# Mutating a nanobody against a Fibrobacter DUF2513 protein

The starting design was a nanobody (VHH) that sat against loops and strands of a DUF2513 domain-containing protein from Fibrobacter. All structures and binding effects here were computed, not measured, and may be mistaken.

Target sequence: MERDMDLVREILLDIESVPAGCDWEHKDYGRNEDTVYEHIQIMKQAGLVSGGIHEGSGGRFPVSVKITWNGYEFLDASRDSKVWNSVKQKAMDSGVSLTFDVLLNALKMAAQTLDKLF

Starting nanobody: QVQLQESGGGLVQAGGSLRLSCVASGRTGSIKRSVWFRQAPGKERKFVAAIRGDIPDYAESVKGRFTISRDNAKNTVHLQMNSLKPEDTAVYYCHSYFRDIGRAYWGKGTQVTVSS

Predicted structure:
């Protein structure tokens, strides 16, 4: 399954919006349920979220899924849509394979130098 | 806002029974799923039992001893705990998902202590 970085960003924004005392719950992001849960697993492996997914005979549901400090670093760097889209377009144009760490660094650099380039 | 309140915890000897209750208050709408978790001192919070609709699910360590049920009032979930063991000692939390709100809430927890 290919990583969907737009979905990662959408999920992080949604978790951020959850009030204190509540847990994030699965929502329809225009993707099937399996894709969303697989991305939670990848995001956990990348250190962007903590918590997990309970899997049982009655199905899956998220438990205490919260944004980590590194997750906030990524979210803050990707929050501006112009920066986000610009970094994605440059990656597509160059054919460079991006890891989370490389993408995060590219987003931070793009945000710092955006005015200088234009 | 939604509040979840657990009750029915306490001290019991091994082999004994307790019945936990979790009552939801506020403008809740439909409960889609309710879950019991437990947390022993210094350990991670662990799944105990869930009920979605009328379909229960249990952790292997409690299967056959614990029964999760939902009251007809729709605002109360119960955990009947039989044949209690010292390893069942933990704080028990309820966790309920309300479809119309689109969020899950945690209760404050109730202490269960099983002495040998």
């Amino acid at each position: 399954m290919e990583r969907d970085m737009d979905l990662v960003r959408e999920i992080l924004l949604d978790i951020e919006s959850v009030p204190a005392g509540c847990d994030w719950e699965h929502k329809d992001y225009g993707r099937n349920e399996d894709t969303v849960y697989e991305h939670i697993q990848i995001m956990k492996q990348a250190g962007l979220v903590s918590g997990g997914i309970h899997e049982g005979s009655g199905g899956r549901f998220p438990v205490s899924v919260k944004i980590t400090w590194n997750g906030y670093e990524f979210l803050d760097a990707s929050r501006d849509s112009k920066v986000w889209n610009s970094v994605k377009q440059k990656a597509m144009d160059s054919g460079v394979s991006l890891t989370f760490d490389v993408l995060l660094n590219a987003l931070k650099m793009a945000a710092q130098t955006l005015d200088k380039l234009f | 806002q939604v509040q979840l309140q657990e009750s029915g915890g306490g001290l019991v000897q091994a082999g004994g029974s307790l019945r936990l209750s979790c009552v939801a208050s506020g403008r809740t709408g439909s409960i889609k799923r309710s879950v019991w978790f437990r947390q022993a001192p210094g350990k991670e919070r662990k799944f105990v039992a869930a009920i979605r609709g009328d379909i229960p699910d249990y952790a292997e360590s409690v299967k056959g001893r614990f029964t999760i049920s939902r009251d007809n009032a729709k605002n109360t979930v119960h955990l009947q705990m039989n044949s209690l063991k010292p390893e069942d000692t933990a704080v028990y939390y309820c966790h309920s998902y309300f479809r119309d709100i689109g969020r899950a809430y945690w209760g404050k927890g109730t202490q269960v202590t099983v002495s040998s």

Numbering is sequential along each chain and follows no antibody scheme. Residues belong to the nanobody unless marked as the target's.

CDR3 lay along the target loop from P19 to E25, where H95, the backbone of A104 and framework W106 hydrogen-bonded to target D23. In CDR1, R33 formed a salt bridge with target E25 and joined V35 against target F61. In CDR2, R52 and D57 hydrogen-bonded to target G58 and S57, respectively. Framework F37 rested on target V63, and F47 on target H54.

Each mutant was made from, and compared with, the parent sequence, meaning the best design up to that point.

## 1. R33W

Tryptophan replaced the CDR1 arginine that paired with target E25 and leaned on target F61. Under R33W, predicted binding to the target was far worse. No reliable pose emerged. Tryptophan offered a ring for packing but no positive charge, so the lost salt bridge and added bulk were plausible causes.

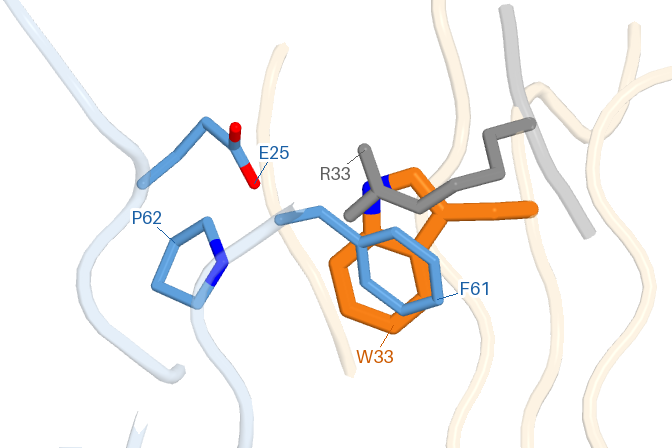
R33W beside target E25, F61 and P62, with the old side chain gray, the new one orange and target residues blue. The close-ups each come from a single predicted structure, whose polar contacts are dashed; only those that persist from model to model count as bonds in the text.

## 2. R33Y+A104Y

Tyrosines replaced R33, the partner of target E25, and CDR3's A104, whose backbone bonded to that of target D23. The predicted consequence was weakened binding. The mutant could not be placed with confidence. Losing arginine again seemed a likely cost, although the mutations could not be judged separately.

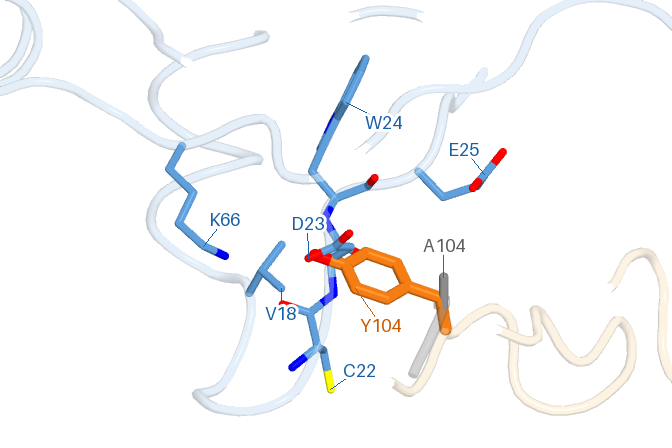
A104Y laid onto the parent sequence's pose, near target D23, W24 and E25.

## 3. R33H+V35P+R52L+A104V

This mutant changed R33 and V35, both against target F61, along with R52 and A104, which bonded to the target backbone at G58 and D23. The computed verdict was reduced binding. Its pose was uncertain. Histidine is usually neutral, proline can distort a strand and leucine's side chain cannot hydrogen-bond, so several mutations might have contributed.

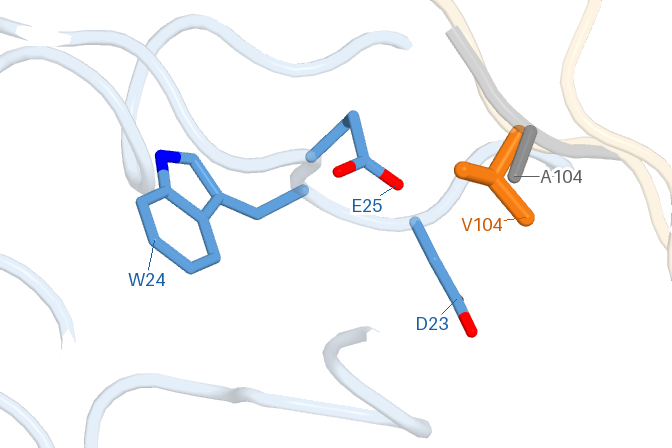
A104V beside target D23, W24 and E25.

## 4. R103H

Histidine replaced R103 in CDR3, which rested against target P19 and C22. Under R103H, modelled binding was better, and this mutant became the parent sequence.

H103 kept those contacts and reached target V18, while R52 gained a hydrogen bond to the backbone of target R60. The arginine at 103 had made no salt bridge, and a compact ring probably suited this nonpolar patch better than a long, charged chain.

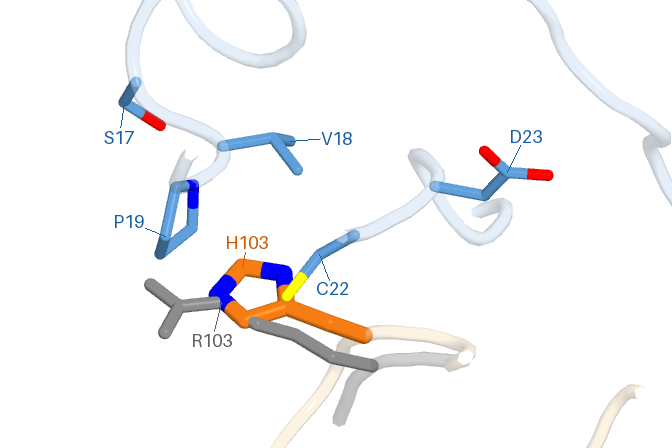
R103H beside target V18, P19 and C22.

## 5. I101L

I101 in CDR3, which had no lasting contact with the target, became leucine. The expected consequence was essentially preserved binding, and the parent sequence stayed. Leucine made no stable contact either, which likely explained why exchanging these isomers mattered little.

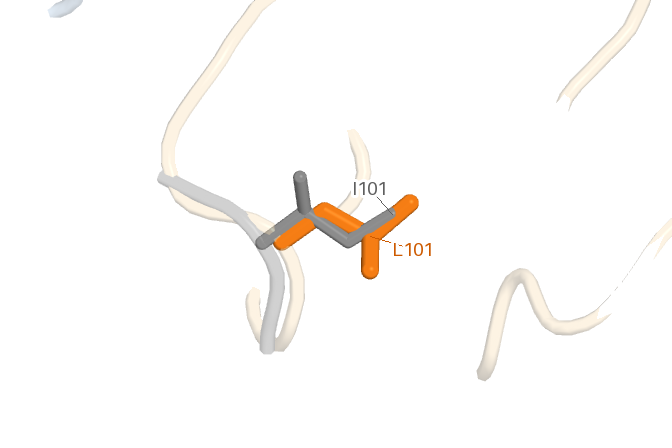
I101L, with no target residue close enough to be drawn.

## 6. G102R+Y105F

In CDR3, G102 only grazed target E25 and K27, while Y105 lay against target C22. The predicted verdict on G102R+Y105F was roughly unchanged binding, so neither mutation was kept.

R102 packed against target K27, where repulsion between like charges may have offset the added contact. F105 still met target C22, suggesting that this contact needed no hydroxyl.

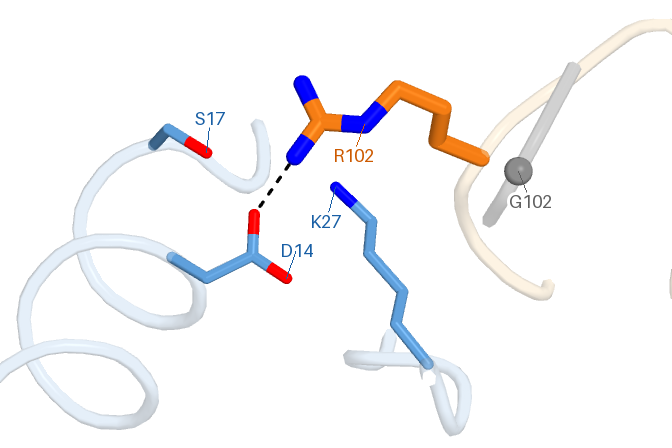
G102R near target D14, S17 and K27.

## 7. R33L+R52P+D57Y+G102N

Before these mutations, R33 paired with target E25, R52 and D57 hydrogen-bonded to the target's S57 to R60 stretch, and G102 skimmed the interface edge. With all four changed, predicted binding was far worse. No dependable pose was found. Removing polar contacts from CDR1 and CDR2 together probably left too little to orient the nanobody.

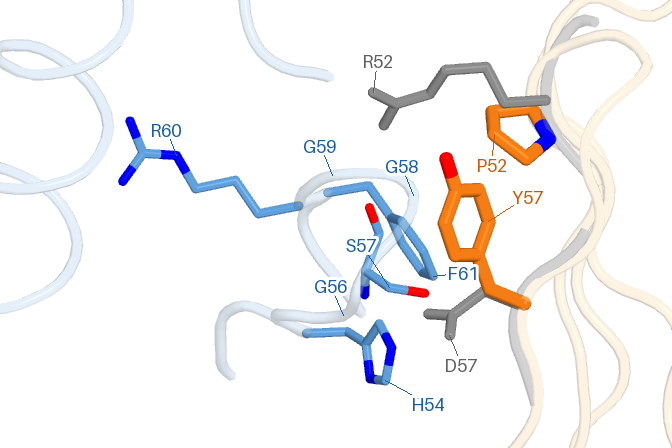
D57Y and R52P laid onto the parent sequence's pose, near target H54, S57, G58 and R60.

## 8. V35T+R52F

V35 touched target F61, and R52 bonded to the backbone of target G58 and R60. The modelled consequence of V35T+R52F was largely preserved binding, and the parent sequence was retained.

Threonine, similar to valine in shape, still touched target F61. F52 lay against target G58, and packing on that exposed glycine may have compensated for the missing hydrogen bonds.

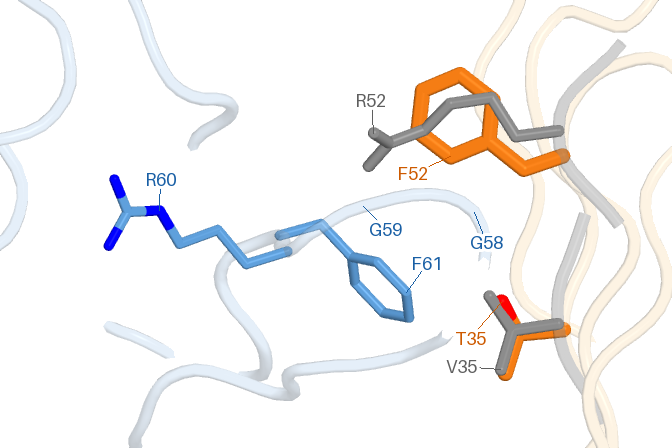
R52F and V35T beside target G58, G59, R60 and F61.

## 9. R99K+A104V

In CDR3, R99 made no persistent target contact, and A104 held target D23 backbone to backbone. The computed verdict on R99K+A104V was improved binding, and both mutations entered the parent sequence.

V104 kept the backbone bond and added packing against target D23 and E25, although W106 lost touch with target V63. K99 remained unengaged. Valine, whose branched side chain favors an extended backbone, was the likelier contributor, but it was not tested alone.

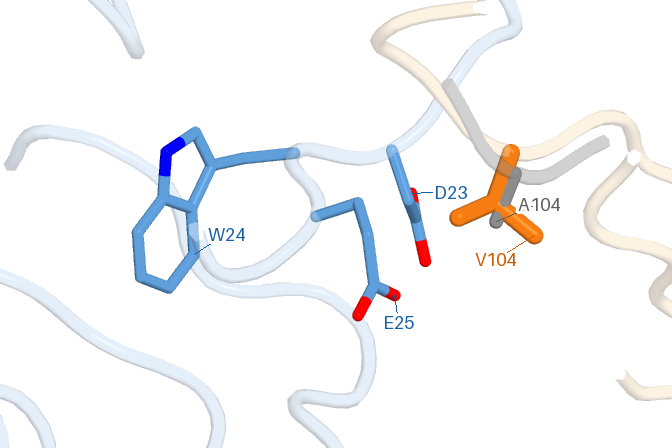
A104V next to target D23, W24 and E25.

## 10. S30P+D57E+Y97K+H103V

In the parent sequence, CDR1's S30 had no stable target contact, and D57 bonded to target H54 and S57 while touching target G56. In CDR3, Y97 lay against target E25, and H103 against target P19 and C22. Under these four mutations, predicted binding was better, and all were carried forward.

E57 kept target H54 and G56 but released target S57. K97 packed against target E25 without a salt bridge, V103 met target V18 and C22, and P30 made no lasting contact. W106 regained target V63, while packing was lost between A50 and target F61 and between V104 and target D23. These exchanges did not clearly explain the gain, though lysine near an acid and valine on a nonpolar patch were both plausible fits.

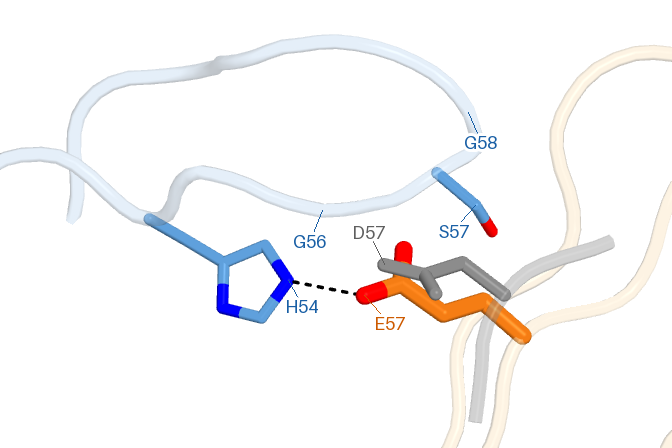
D57E beside target H54, G56, S57 and G58.

## 11. G102P+Y105D

G102 brushed target E25, and Y105 covered target C22. The predicted consequence of G102P+Y105D was greatly weakened binding. The complex had no trustworthy pose. Proline may have forced CDR3 out of shape, or aspartate may have put an unwelcome charge where a ring had packed.

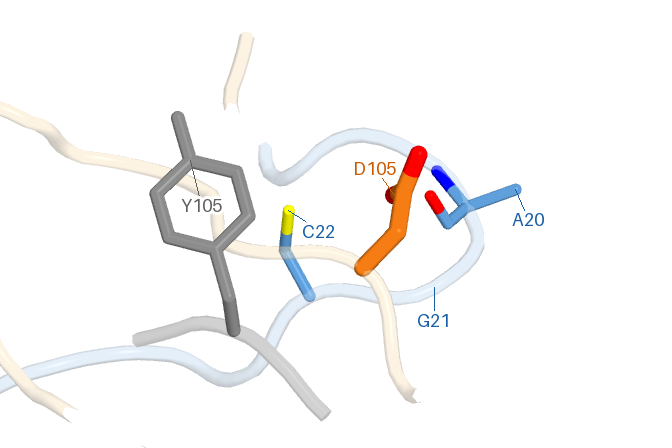
Y105D laid onto the parent sequence's pose, near target A20, G21 and C22.

## 12. R33K

Lysine, also positively charged, replaced the arginine contacting target E25 and F61. The computed verdict on R33K was sharply reduced binding. No reliable placement emerged. Charge alone was apparently insufficient: arginine's longer reach and flat guanidinium group probably let it engage the acid and the aromatic ring together.

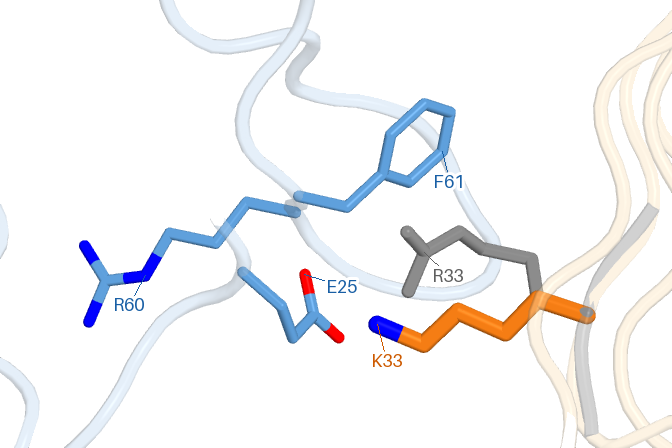
R33K laid onto the parent sequence's pose, near target E25, R60 and F61.

## 13. R52E+H95Y+V104F+Y105H

R52 bonded to the backbone of target G58 and R60, H95 and V104 bonded to target D23, and Y105 touched target C22. Under this combination, modelled binding was far worse.

Y95 and F104 kept their bonds to target D23 and spread onto the target strand around F61 and P62. H105 still met target C22, but E52 scarcely reached target G58, whose backbone now bonded to E57. K97 gained a salt bridge with target E25 while R33 lost its own, and W106 stopped packing on target D23. The larger rings may have disturbed the center of the interface, adding contacts at the expense of more valuable ones.

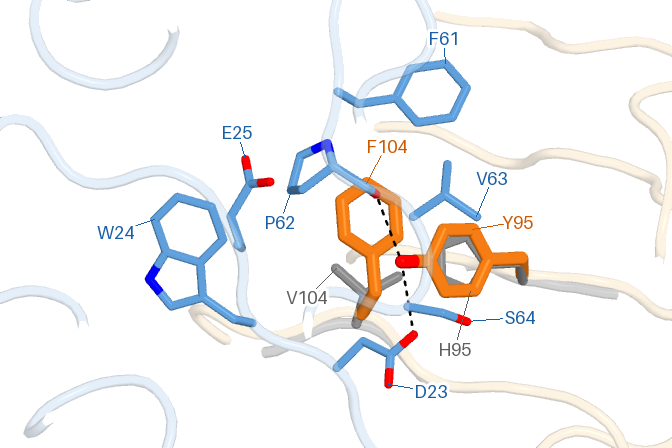
V104F and H95Y among target D23, E25, F61, P62 and V63.

## 14. R33K+E57Q+G102A+V104I

R33, V104 and, faintly, G102 all contacted target E25, while E57 bonded to target H54. The expected consequence of these four conservative mutations was much weaker binding. The pose was unresolved. R33K had caused a large predicted loss alone and could have accounted for this one, leaving the other mutations unjudged.

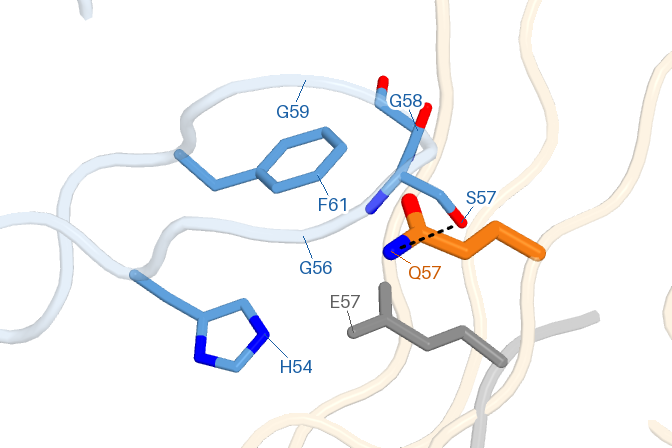
E57Q near target H54, G56, S57 and G58.

## 15. R52I+E57I+K97L+V103I

Branched hydrocarbon side chains went into four positions. R52 had bonded to target G58 and R60 and E57 to target H54, while K97 had touched target E25 and V103 target V18 and C22. The predicted verdict was reduced binding.

I52 only grazed target G58, and I57 packed against that glycine. L97 stayed on target E25, I103 added target P19, and V104 regained packing on target D23. The extra packing probably failed to repay the loss of CDR2's hydrogen bonds and the charge at 97.

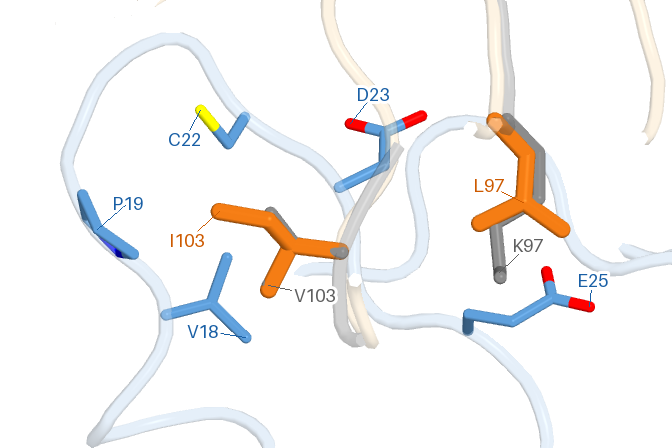
V103I and K97L beside target V18, P19, C22, D23 and E25.

## 16. R33L+R52Y+G102R+Y105M

R33 paired with target E25, which G102 lightly touched. R52 held the target backbone at G58 and R60, and Y105 rested on target C22. Under these mutations, computed binding was far worse. New contacts could not be assigned reliably, but the loss of R33 was again the leading suspect.

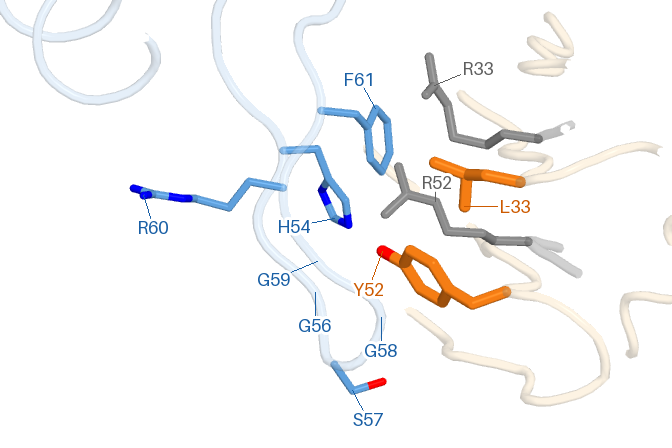
R52Y and R33L near target H54, G58, R60 and F61.

## 17. R33T+G102A+V104L+Y105F

Threonine replaced the arginine spanning target E25 and F61, alongside mutations of three CDR3 residues facing the target loop from C22 to E25. The predicted consequence was severely weakened binding. No convincing pose formed. Short, neutral threonine could not supply a salt bridge, which probably mattered more than the milder CDR3 mutations.

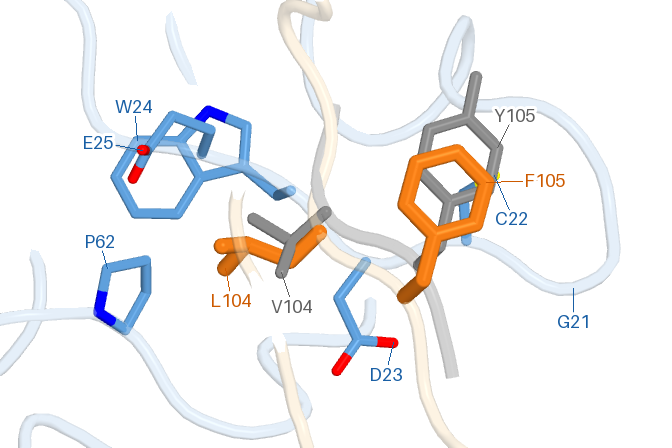
V104L and Y105F beside target G21, C22, D23 and E25.

## The final design

Mutant 10 was the best overall, carrying S30P+D57E+Y97K+R99K+R103V+A104V relative to the start. Its predicted binding was far better than the starting design's, and its interface was modelled with moderate confidence.

Final nanobody: QVQLQESGGGLVQAGGSLRLSCVASGRTGPIKRSVWFRQAPGKERKFVAAIRGDIPEYAESVKGRFTISRDNAKNTVHLQMNSLKPEDTAVYYCHSKFKDIGVVYWGKGTQVTVSS

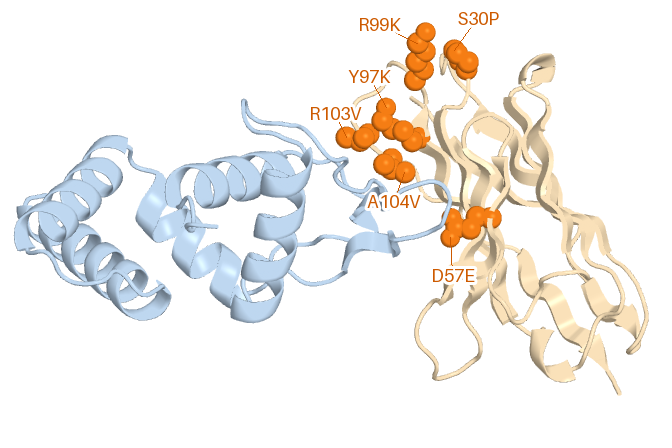
The final complex, with the target pale blue, the nanobody pale orange and side chains that differ from the start as orange spheres.

## What this target wants from a binder

Above all, the predictions favored arginine at 33, against target E25 and F61. Every mutant that replaced it fared worse, even with lysine, as did the one that kept it but lost its salt bridge.

Along the target's V18 to E25 loop, they favored a compact, uncharged residue at 103 and a ring at 105. Valine at 104 and lysine at 97 also suited the models, though both arrived with other mutations. H95, W106 and the backbone of 104 held target D23 through hydrogen bonds, and the backbone of W106 bonded to target G21.

On the target strands, the favored design kept a small branched residue at 35 and the untested framework rings F37 and F47. In CDR2 it used R52 and an acidic residue at 57 for hydrogen bonding, although phenylalanine was tolerated at 52. Positions 30, 99 and 101 offered no steady contact.

Besides protecting R33, the predictions argued against making both 52 and 57 hydrophobic, enlarging 95 and 104 together, and combining proline at 102 with aspartate at 105. Each of those cautions came from a mutant with several changes, so it applied to the combination tested.